The target is a phage virion morphogenesis protein from Moraxellaceae, or possibly one domain of it.

Target sequence: MLIINLDDRQASQSLSRLLQNAQNSRTIMRGLATELETMTQDNFDSESFGGQAWVRKAFGGSKTLTNTGELRDSITSSATSHTASVGTNMIYARIHHFGGTIRPKTKPFLMFSTPNGFARVKSVTLPARPFLPISPDGQLQSDGDRRLMEVALSALTTGT

Starting minibinder sequence: MPKIILILFHYPKDGDDIKEAEEEAREEMKKKGFSEEDFEEFKKNAKKFKGGAQLLATIIFKN

All structures and effects on binding described here are computed, and none has been checked by experiment.

The first trial puts phenylalanine in place of the binder's Leu8 and leucine in place of His10, both in its first strand. Leu8 pairs backbones with target Leu2 and rests on target Phe98, while His10 touches the target's Met1, Arg94 and Phe98. The variant scores below the starting design, which remains the baseline for comparison. The binder shifts, and both new residues meet hydrophobic target side chains, including Leu132. Phe8 no longer pairs with target Leu2, however, so the new packing may not repay the disturbed strand.

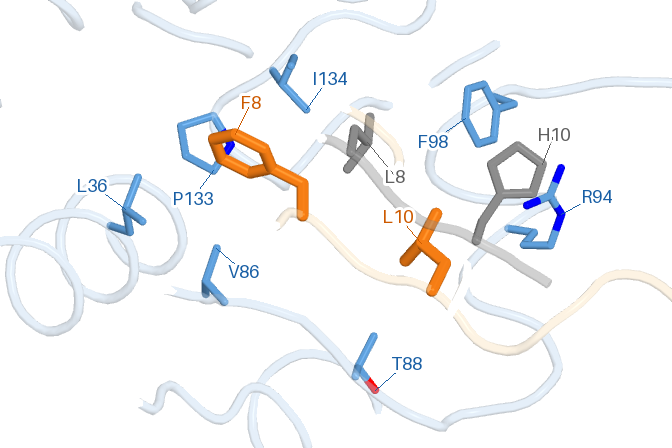
Phenylalanine for Leu8 and leucine for His10 near target Leu36, Arg94 and Phe98, with the old binder laid onto the new pose (old side chains gray, new ones orange, target residues blue). Throughout, dashed lines are the polar contacts of just the one model drawn; only those that persist from model to model count as bonds in the text.

The second trial introduces serine in place of Ala53, phenylalanine in place of Leu55 and valine in place of Ile59. Ala53, in a loop, grazes target Thr88. In the second strand, Leu55 lies against the target's Ala93, His97, Phe98, Phe131 and Leu132, and Ile59 against its Leu36 and Leu148. The combination is predicted to boost binding and becomes the baseline. Phe55 keeps leucine's partners and adds target Arg94, whereas Ser53 stays peripheral and Val59 loses target Leu148. A ring plausibly fills this aromatic pocket better, though no swap is tested alone.

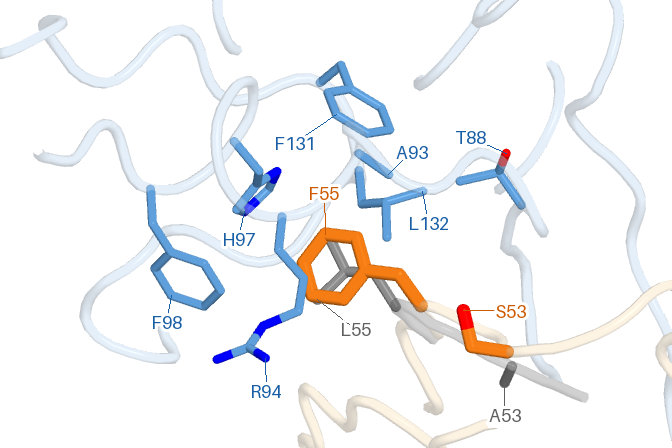
Phenylalanine for Leu55 and serine for Ala53, with target Thr88, Arg94, His97 and Phe98.

Next come glycine in place of Ile7, glycine in place of Met29 and lysine in place of Ser53. Ile7 and Ser53 only brush the target, and Met29, in the first helix, has no lasting contact with it. Predicted affinity decreases sharply, and the swaps are dropped. The contacts change too little to explain this, but flexible glycines in a strand and a helix may weaken the binder's own fold.

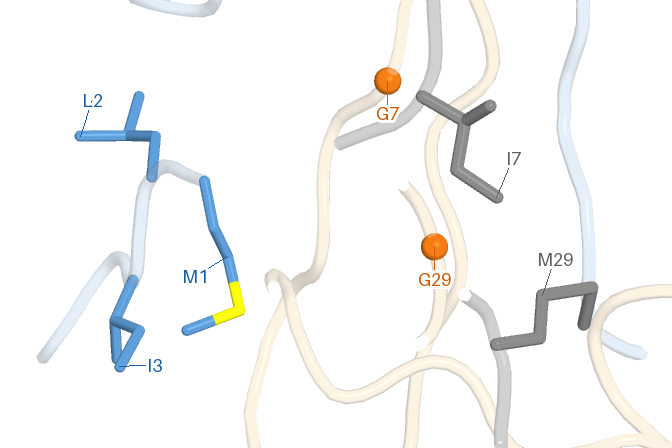
Glycine for both Ile7 and Met29, with target Met1, Leu2 and Ile3.

The fourth trial has alanine in place of Asn45 and glycine in place of Gln54. From the second helix, Asn45 hydrogen-bonds to the target's Ser78, Thr83 and Ser85; Gln54, in the following loop, leans on target Asn89. The pair scores far above the baseline and replaces it. Ala45 packs against target Thr83 and has a backbone hydrogen bond with target Ser78, while Gly54 makes little contact. Alanine may let the helix settle more snugly, or glycine may ease the turn into the strand.

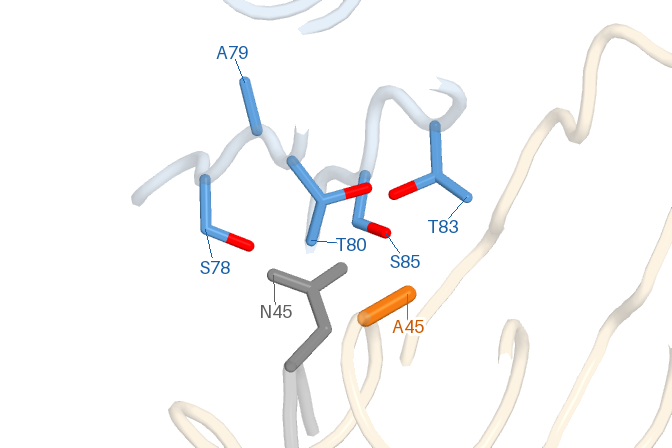
Alanine for Asn45, with target Ser78, Thr80, Thr83 and Ser85.

The fifth trial places proline at the binder's Lys48, serine at Thr58 and isoleucine at Val59. Lys48 hydrogen-bonds to the backbone of target Ser77 and touches target Ser78. Thr58 hydrogen-bonds to target Ser85, and Val59 pairs with target Ala84 and packs against target Leu36. Predicted affinity increases, so all three are carried forward. Ser58 and Ile59 preserve their predecessors' contacts, and Pro48 trades the Ser77 bond for a backbone bond with target Asn89. Proline might fix a useful local shape, but the credit cannot be divided.

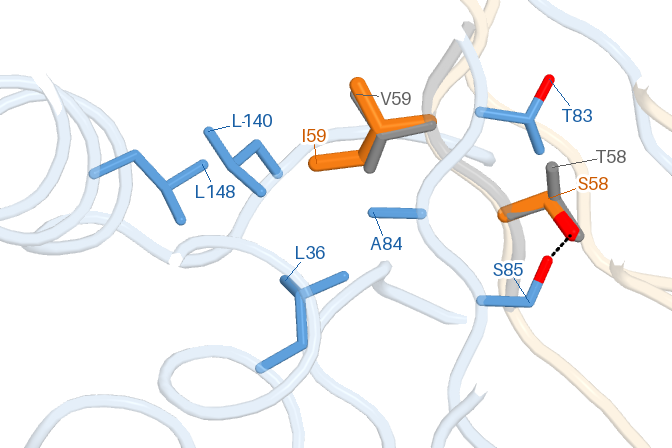
Isoleucine for Val59 and serine for Thr58, with target Leu36, Ala84 and Ser85.

In the sixth trial, serine stands in place of Ala45, methionine in place of Ala57 and proline in place of Ile59. Ala45 lies against target Thr83, Ala57 pairs with target Val86 and touches the target's Leu132 and Ile134, and Ile59 pairs with target Ala84. The set is predicted to be very harmful and is discarded. No reliable bound arrangement emerges. Proline lacks the backbone hydrogen needed for regular strand pairing, and methionine may overfill alanine's space.

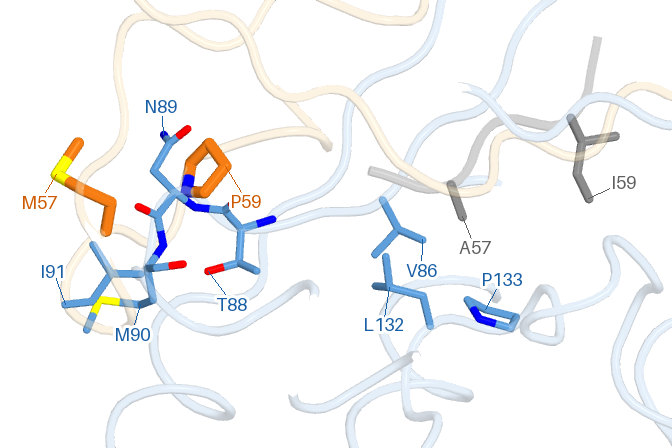
Methionine for Ala57 and proline for Ile59, laid onto the earlier design's pose, with target Val86, Thr88 and Leu132.

The seventh trial tests leucine in place of Phe34, a loop residue just reaching target Leu6, and alanine in place of Ser58, the partner of target Ser85. The variant scores below the baseline and is set aside. Leu34 packs against target Leu6, but Ala58 has no hydroxyl to bond with Ser85. That loss is a plausible cost, as is removing a ring that may support the binder's fold.

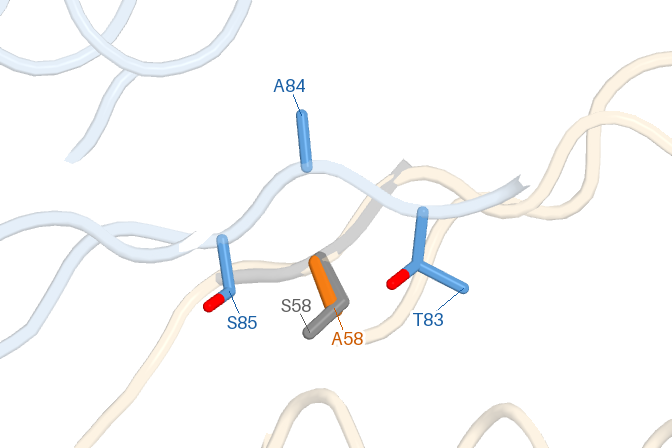
Alanine for Ser58, with target Thr83, Ala84 and Ser85.

Phenylalanine then goes in place of both Leu6 and Ser58. The binder's Leu6 pairs with target Asn5 and touches the target's Asp7, Ile134, Gln139 and Leu140, while Ser58 bonds to target Ser85. These swaps are predicted to diminish binding greatly and are not kept. Phe6 retains most contacts but loses Gln139, and Phe58 rests on Ser85 without a hydrogen bond. A bulky nonpolar ring probably suits that small polar partner poorly.

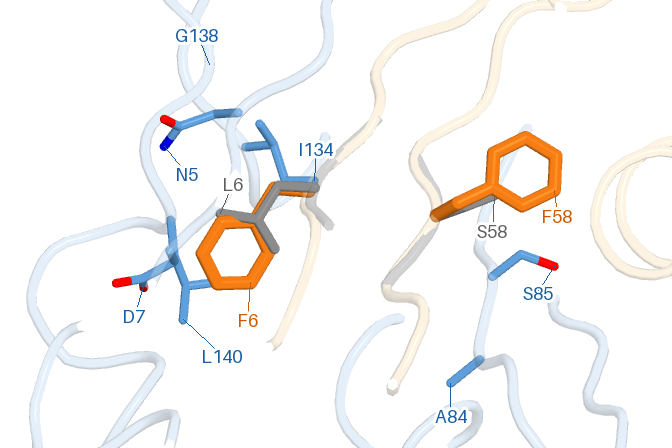
Phenylalanine for both Leu6 and Ser58, with target Asn5, Ser85, Ile134 and Leu140.

The ninth trial combines histidine in place of Pro2, serine in place of Pro48 and lysine in place of Ile60. Pro2 touches the target's Ser16 and Arg17, Pro48 its Ser78 and Asn89, and Ile60 skims its His82 and Thr83. The result scores far below the baseline, which stands. His2 gains a hydrogen bond to target Gln20 and Lys60 remains marginal, while Ser48 loses the Asn89 bond and most of the packing on Ser78. This hints that Pro48 matters, without isolating it.

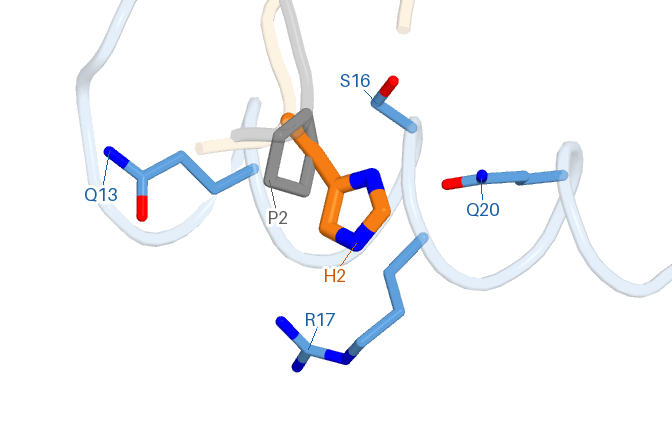
Histidine for Pro2, with target Ser16, Arg17 and Gln20.

The tenth trial brings asparagine in place of Pro2, glutamine in place of Leu6 and glutamine in place of Lys62. Pro2 lies on the target's Ser16 and Arg17, Leu6 on its Ile134 and Leu140, and Lys62 is barely within reach of its Gln20 and His82. Predicted affinity is essentially unchanged, and the baseline stays. Asn2 and Gln62 both hydrogen-bond with target Gln20. Gln6 keeps the strand pairing and bonds to target Asp7 and the Leu140 backbone, but leaves Ile134. The new bonds may merely offset lost packing and displaced water.

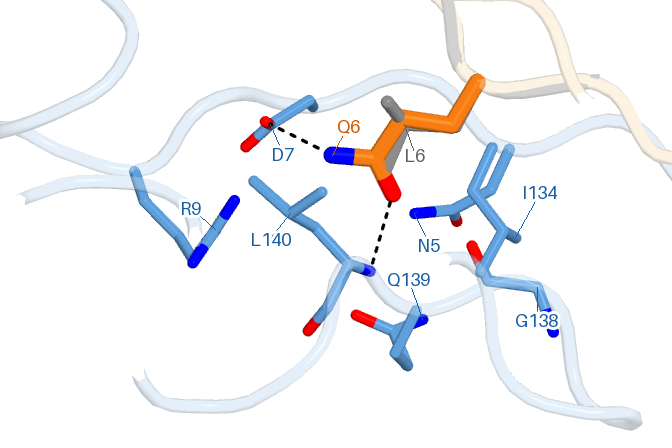
Glutamine for Leu6, with target Asn5, Asp7, Ile134 and Leu140.

Another trial uses serine in place of both Gly52 and Ile60, which lightly touch target Asn89 and target His82 and Thr83, respectively. The swaps are predicted to be harmless but offer no gain and are left behind. Ser52 packs against Asn89 and Ser60 hydrogen-bonds to Thr83, suggesting that extra contacts at these margins are worth little.

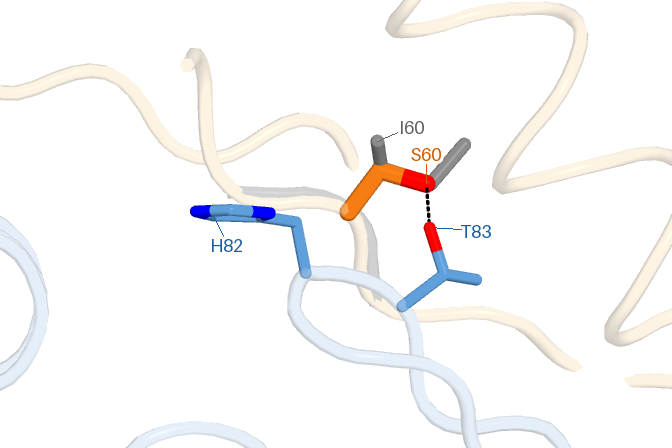
Serine for Ile60, with target His82 and Thr83.

The twelfth trial sets phenylalanine in place of Ile7, histidine in place of Phe42 and histidine in place of Ser58. These residues meet the target's Ile4, Thr83 (only faintly) and Ser85, respectively. Predicted affinity decreases steeply, and the baseline is retained. Phe7 still packs on target Ile4 and His58 still bonds to Ser85, so that bond alone is no safeguard. His42 has no persistent target contact and may weaken the binder's core, while His58 may be too large. The binder's Ile4 also loses its backbone pairing with target Asp7.

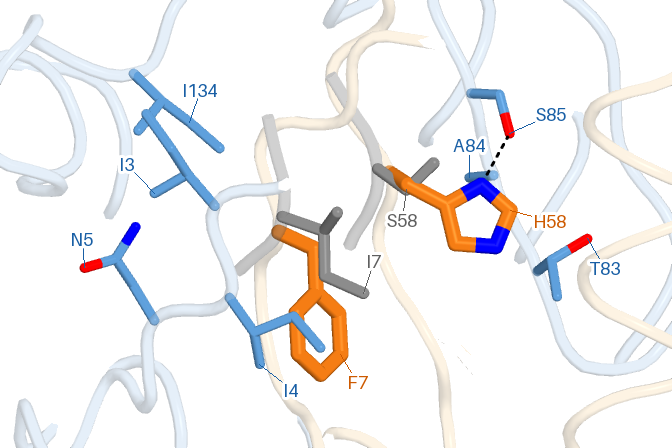
Phenylalanine for Ile7 and histidine for Ser58, with target Ile4, Thr83 and Ser85.

Valine in place of Ala25 and proline in place of Gly52 follow. Ala25, in the first helix, grazes target Leu2, and Gly52 grazes target Asn89. The variant scores level with the baseline and is not adopted. Val25 packs against Leu2 and Pro52 makes no regular contact, consistent with two fairly tolerant positions.

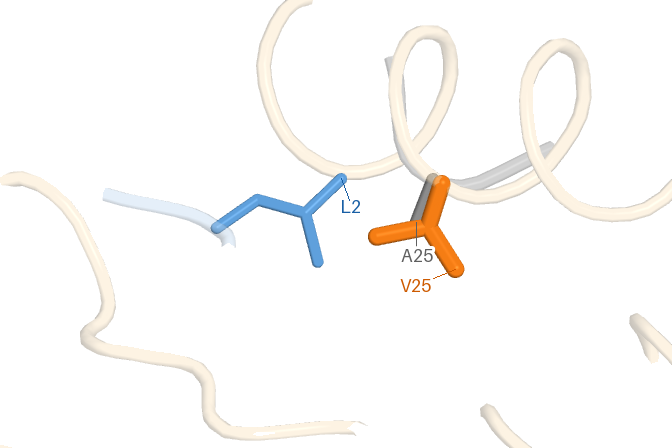
Valine for Ala25, with target Leu2.

The fourteenth trial has glutamate in place of Ala25, methionine in place of Phe55 and valine in place of Ile59. Ala25 is near target Leu2, Phe55 occupies the pocket around the target's Phe98 and Phe131, and Ile59 touches target Leu36. Together they are predicted to be harmful, so none is kept. Glu25 lies against the target's hydrophobic Leu2 and Ile4, an awkward setting for a charge. Val59 keeps its contacts, but Met55 loses target Met1 and Phe131, and likely fills the pocket less well.

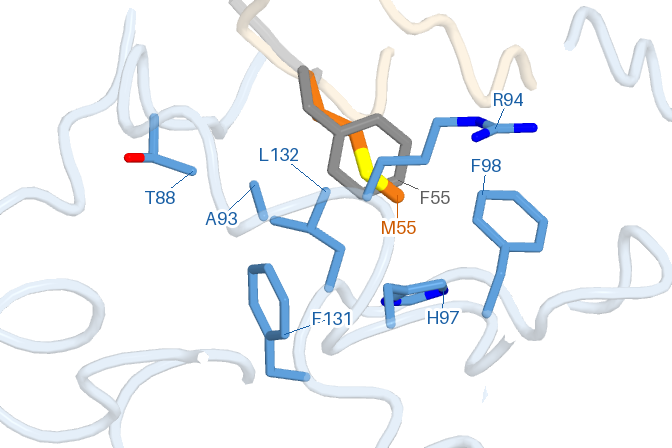
Methionine for Phe55, with target Arg94, His97, Phe98 and Phe131.

The fifteenth trial introduces glycine in place of Ile4, asparagine in place of Ala57 and arginine in place of Ile59. All three pair backbones with the target, and their side chains meet its Ser12 and Ser16, its Leu132 and Ile134, and its Leu36, respectively. The design scores far below the baseline and is abandoned. It has no dependable modeled pose, probably because polar and charged groups face hydrophobic surfaces while glycine loosens the first strand.

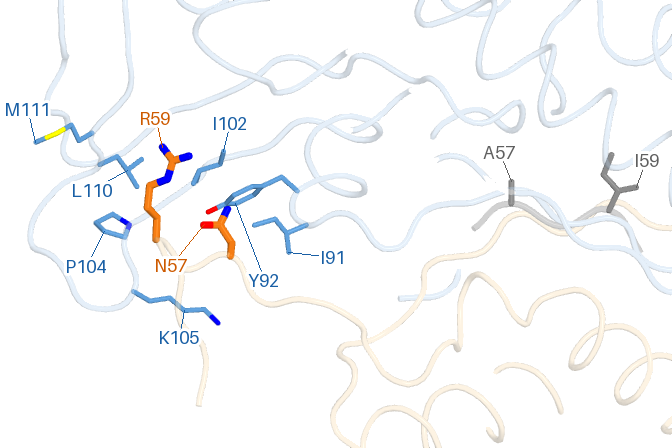
Arginine for Ile59 and asparagine for Ala57, laid onto the earlier design's pose, with target Ile91, Tyr92 and Lys105.

Next, methionine goes in place of His10, which touches the target's Met1 and Arg94, and asparagine in place of Phe55, in the aromatic pocket. The pair is predicted to diminish binding severely and is rejected. Met10 keeps those contacts and adds target Phe98. Asn55 still pairs with target Thr88 but packs only against target Ala93, making the vacated pocket the likelier cause.

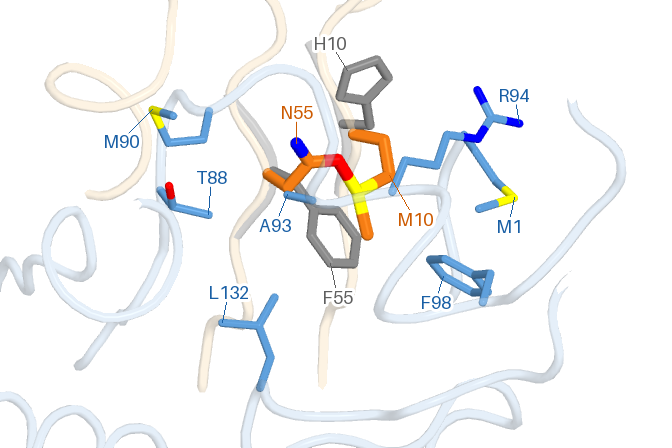
Asparagine for Phe55 and methionine for His10, with target Met1, Ala93, Arg94 and Phe98.

The seventeenth trial puts phenylalanine in place of Ile4, glutamate in place of Ala25 and arginine in place of Glu41. Ile4 pairs with target Asp7, Ala25 brushes target Leu2, and Glu41, in the second helix, hydrogen-bonds to the target's Thr80 and His82. Predicted affinity decreases markedly, leaving the baseline in place. Phe4 reaches target Leu6 and Leu15 but retains only a backbone bond to Asp7 without the former pairing, and Glu25 touches target Met1. Arg41 loses all of glutamate's hydrogen bonds to the target, so charge reversal and a disturbed strand may both contribute.

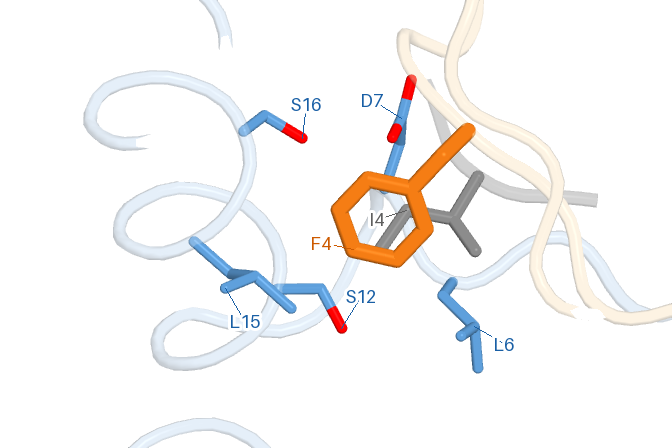
Phenylalanine for Ile4, with target Leu6, Asp7, Ser12, Leu15 and Ser16.

The best design overall is the one from the fifth trial. It has a confidently modeled interface and scores far above the start, from which it differs by Ala45, Pro48, Ser53, Gly54, Phe55 and Ser58.

Final sequence: MPKIILILFHYPKDGDDIKEAEEEAREEMKKKGFSEEDFEEFKKAAKPFKGGSGFLASIIFKN

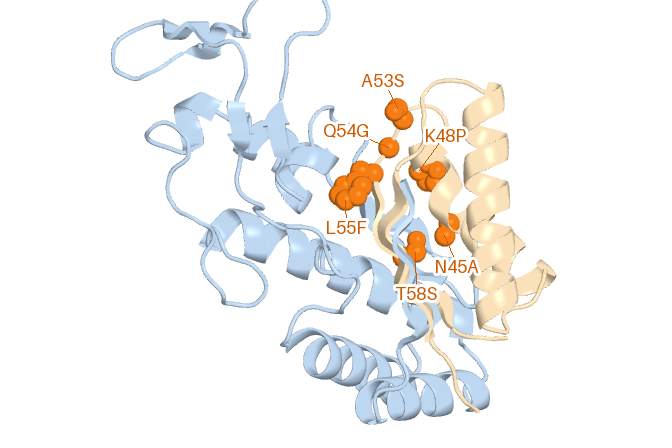
The final complex, with the target pale blue, the binder pale orange and the side chains that differ from the start as orange spheres.

The predictions favor a binder that pairs two strands with this target: positions 4, 6, 8 and 10 along target Met1 to Asp7, and positions 55, 57, 59 and 61 along target His82 to Thr88. On the second strand they favor phenylalanine at 55 for the aromatic pocket, small alanine at 57, and isoleucine or valine at 59 against target Leu36. Phe61, never varied, covers the target's Leu15, Leu19, Met29 and Leu32. Position 58 appears to suit a small hydroxyl side chain facing target Ser85. Around the second helix, the favored combination is Glu41, Ala45, Pro48 and Gly54, while positions 52 and 60 tolerate serine.

Because every trial changes several residues, these preferences are inferences. The predictions argue against glycine within the strands or first helix, proline or charge at 59, larger side chains at 57 and 58, a small polar residue at 55, and added contacts that come at the expense of strand pairing.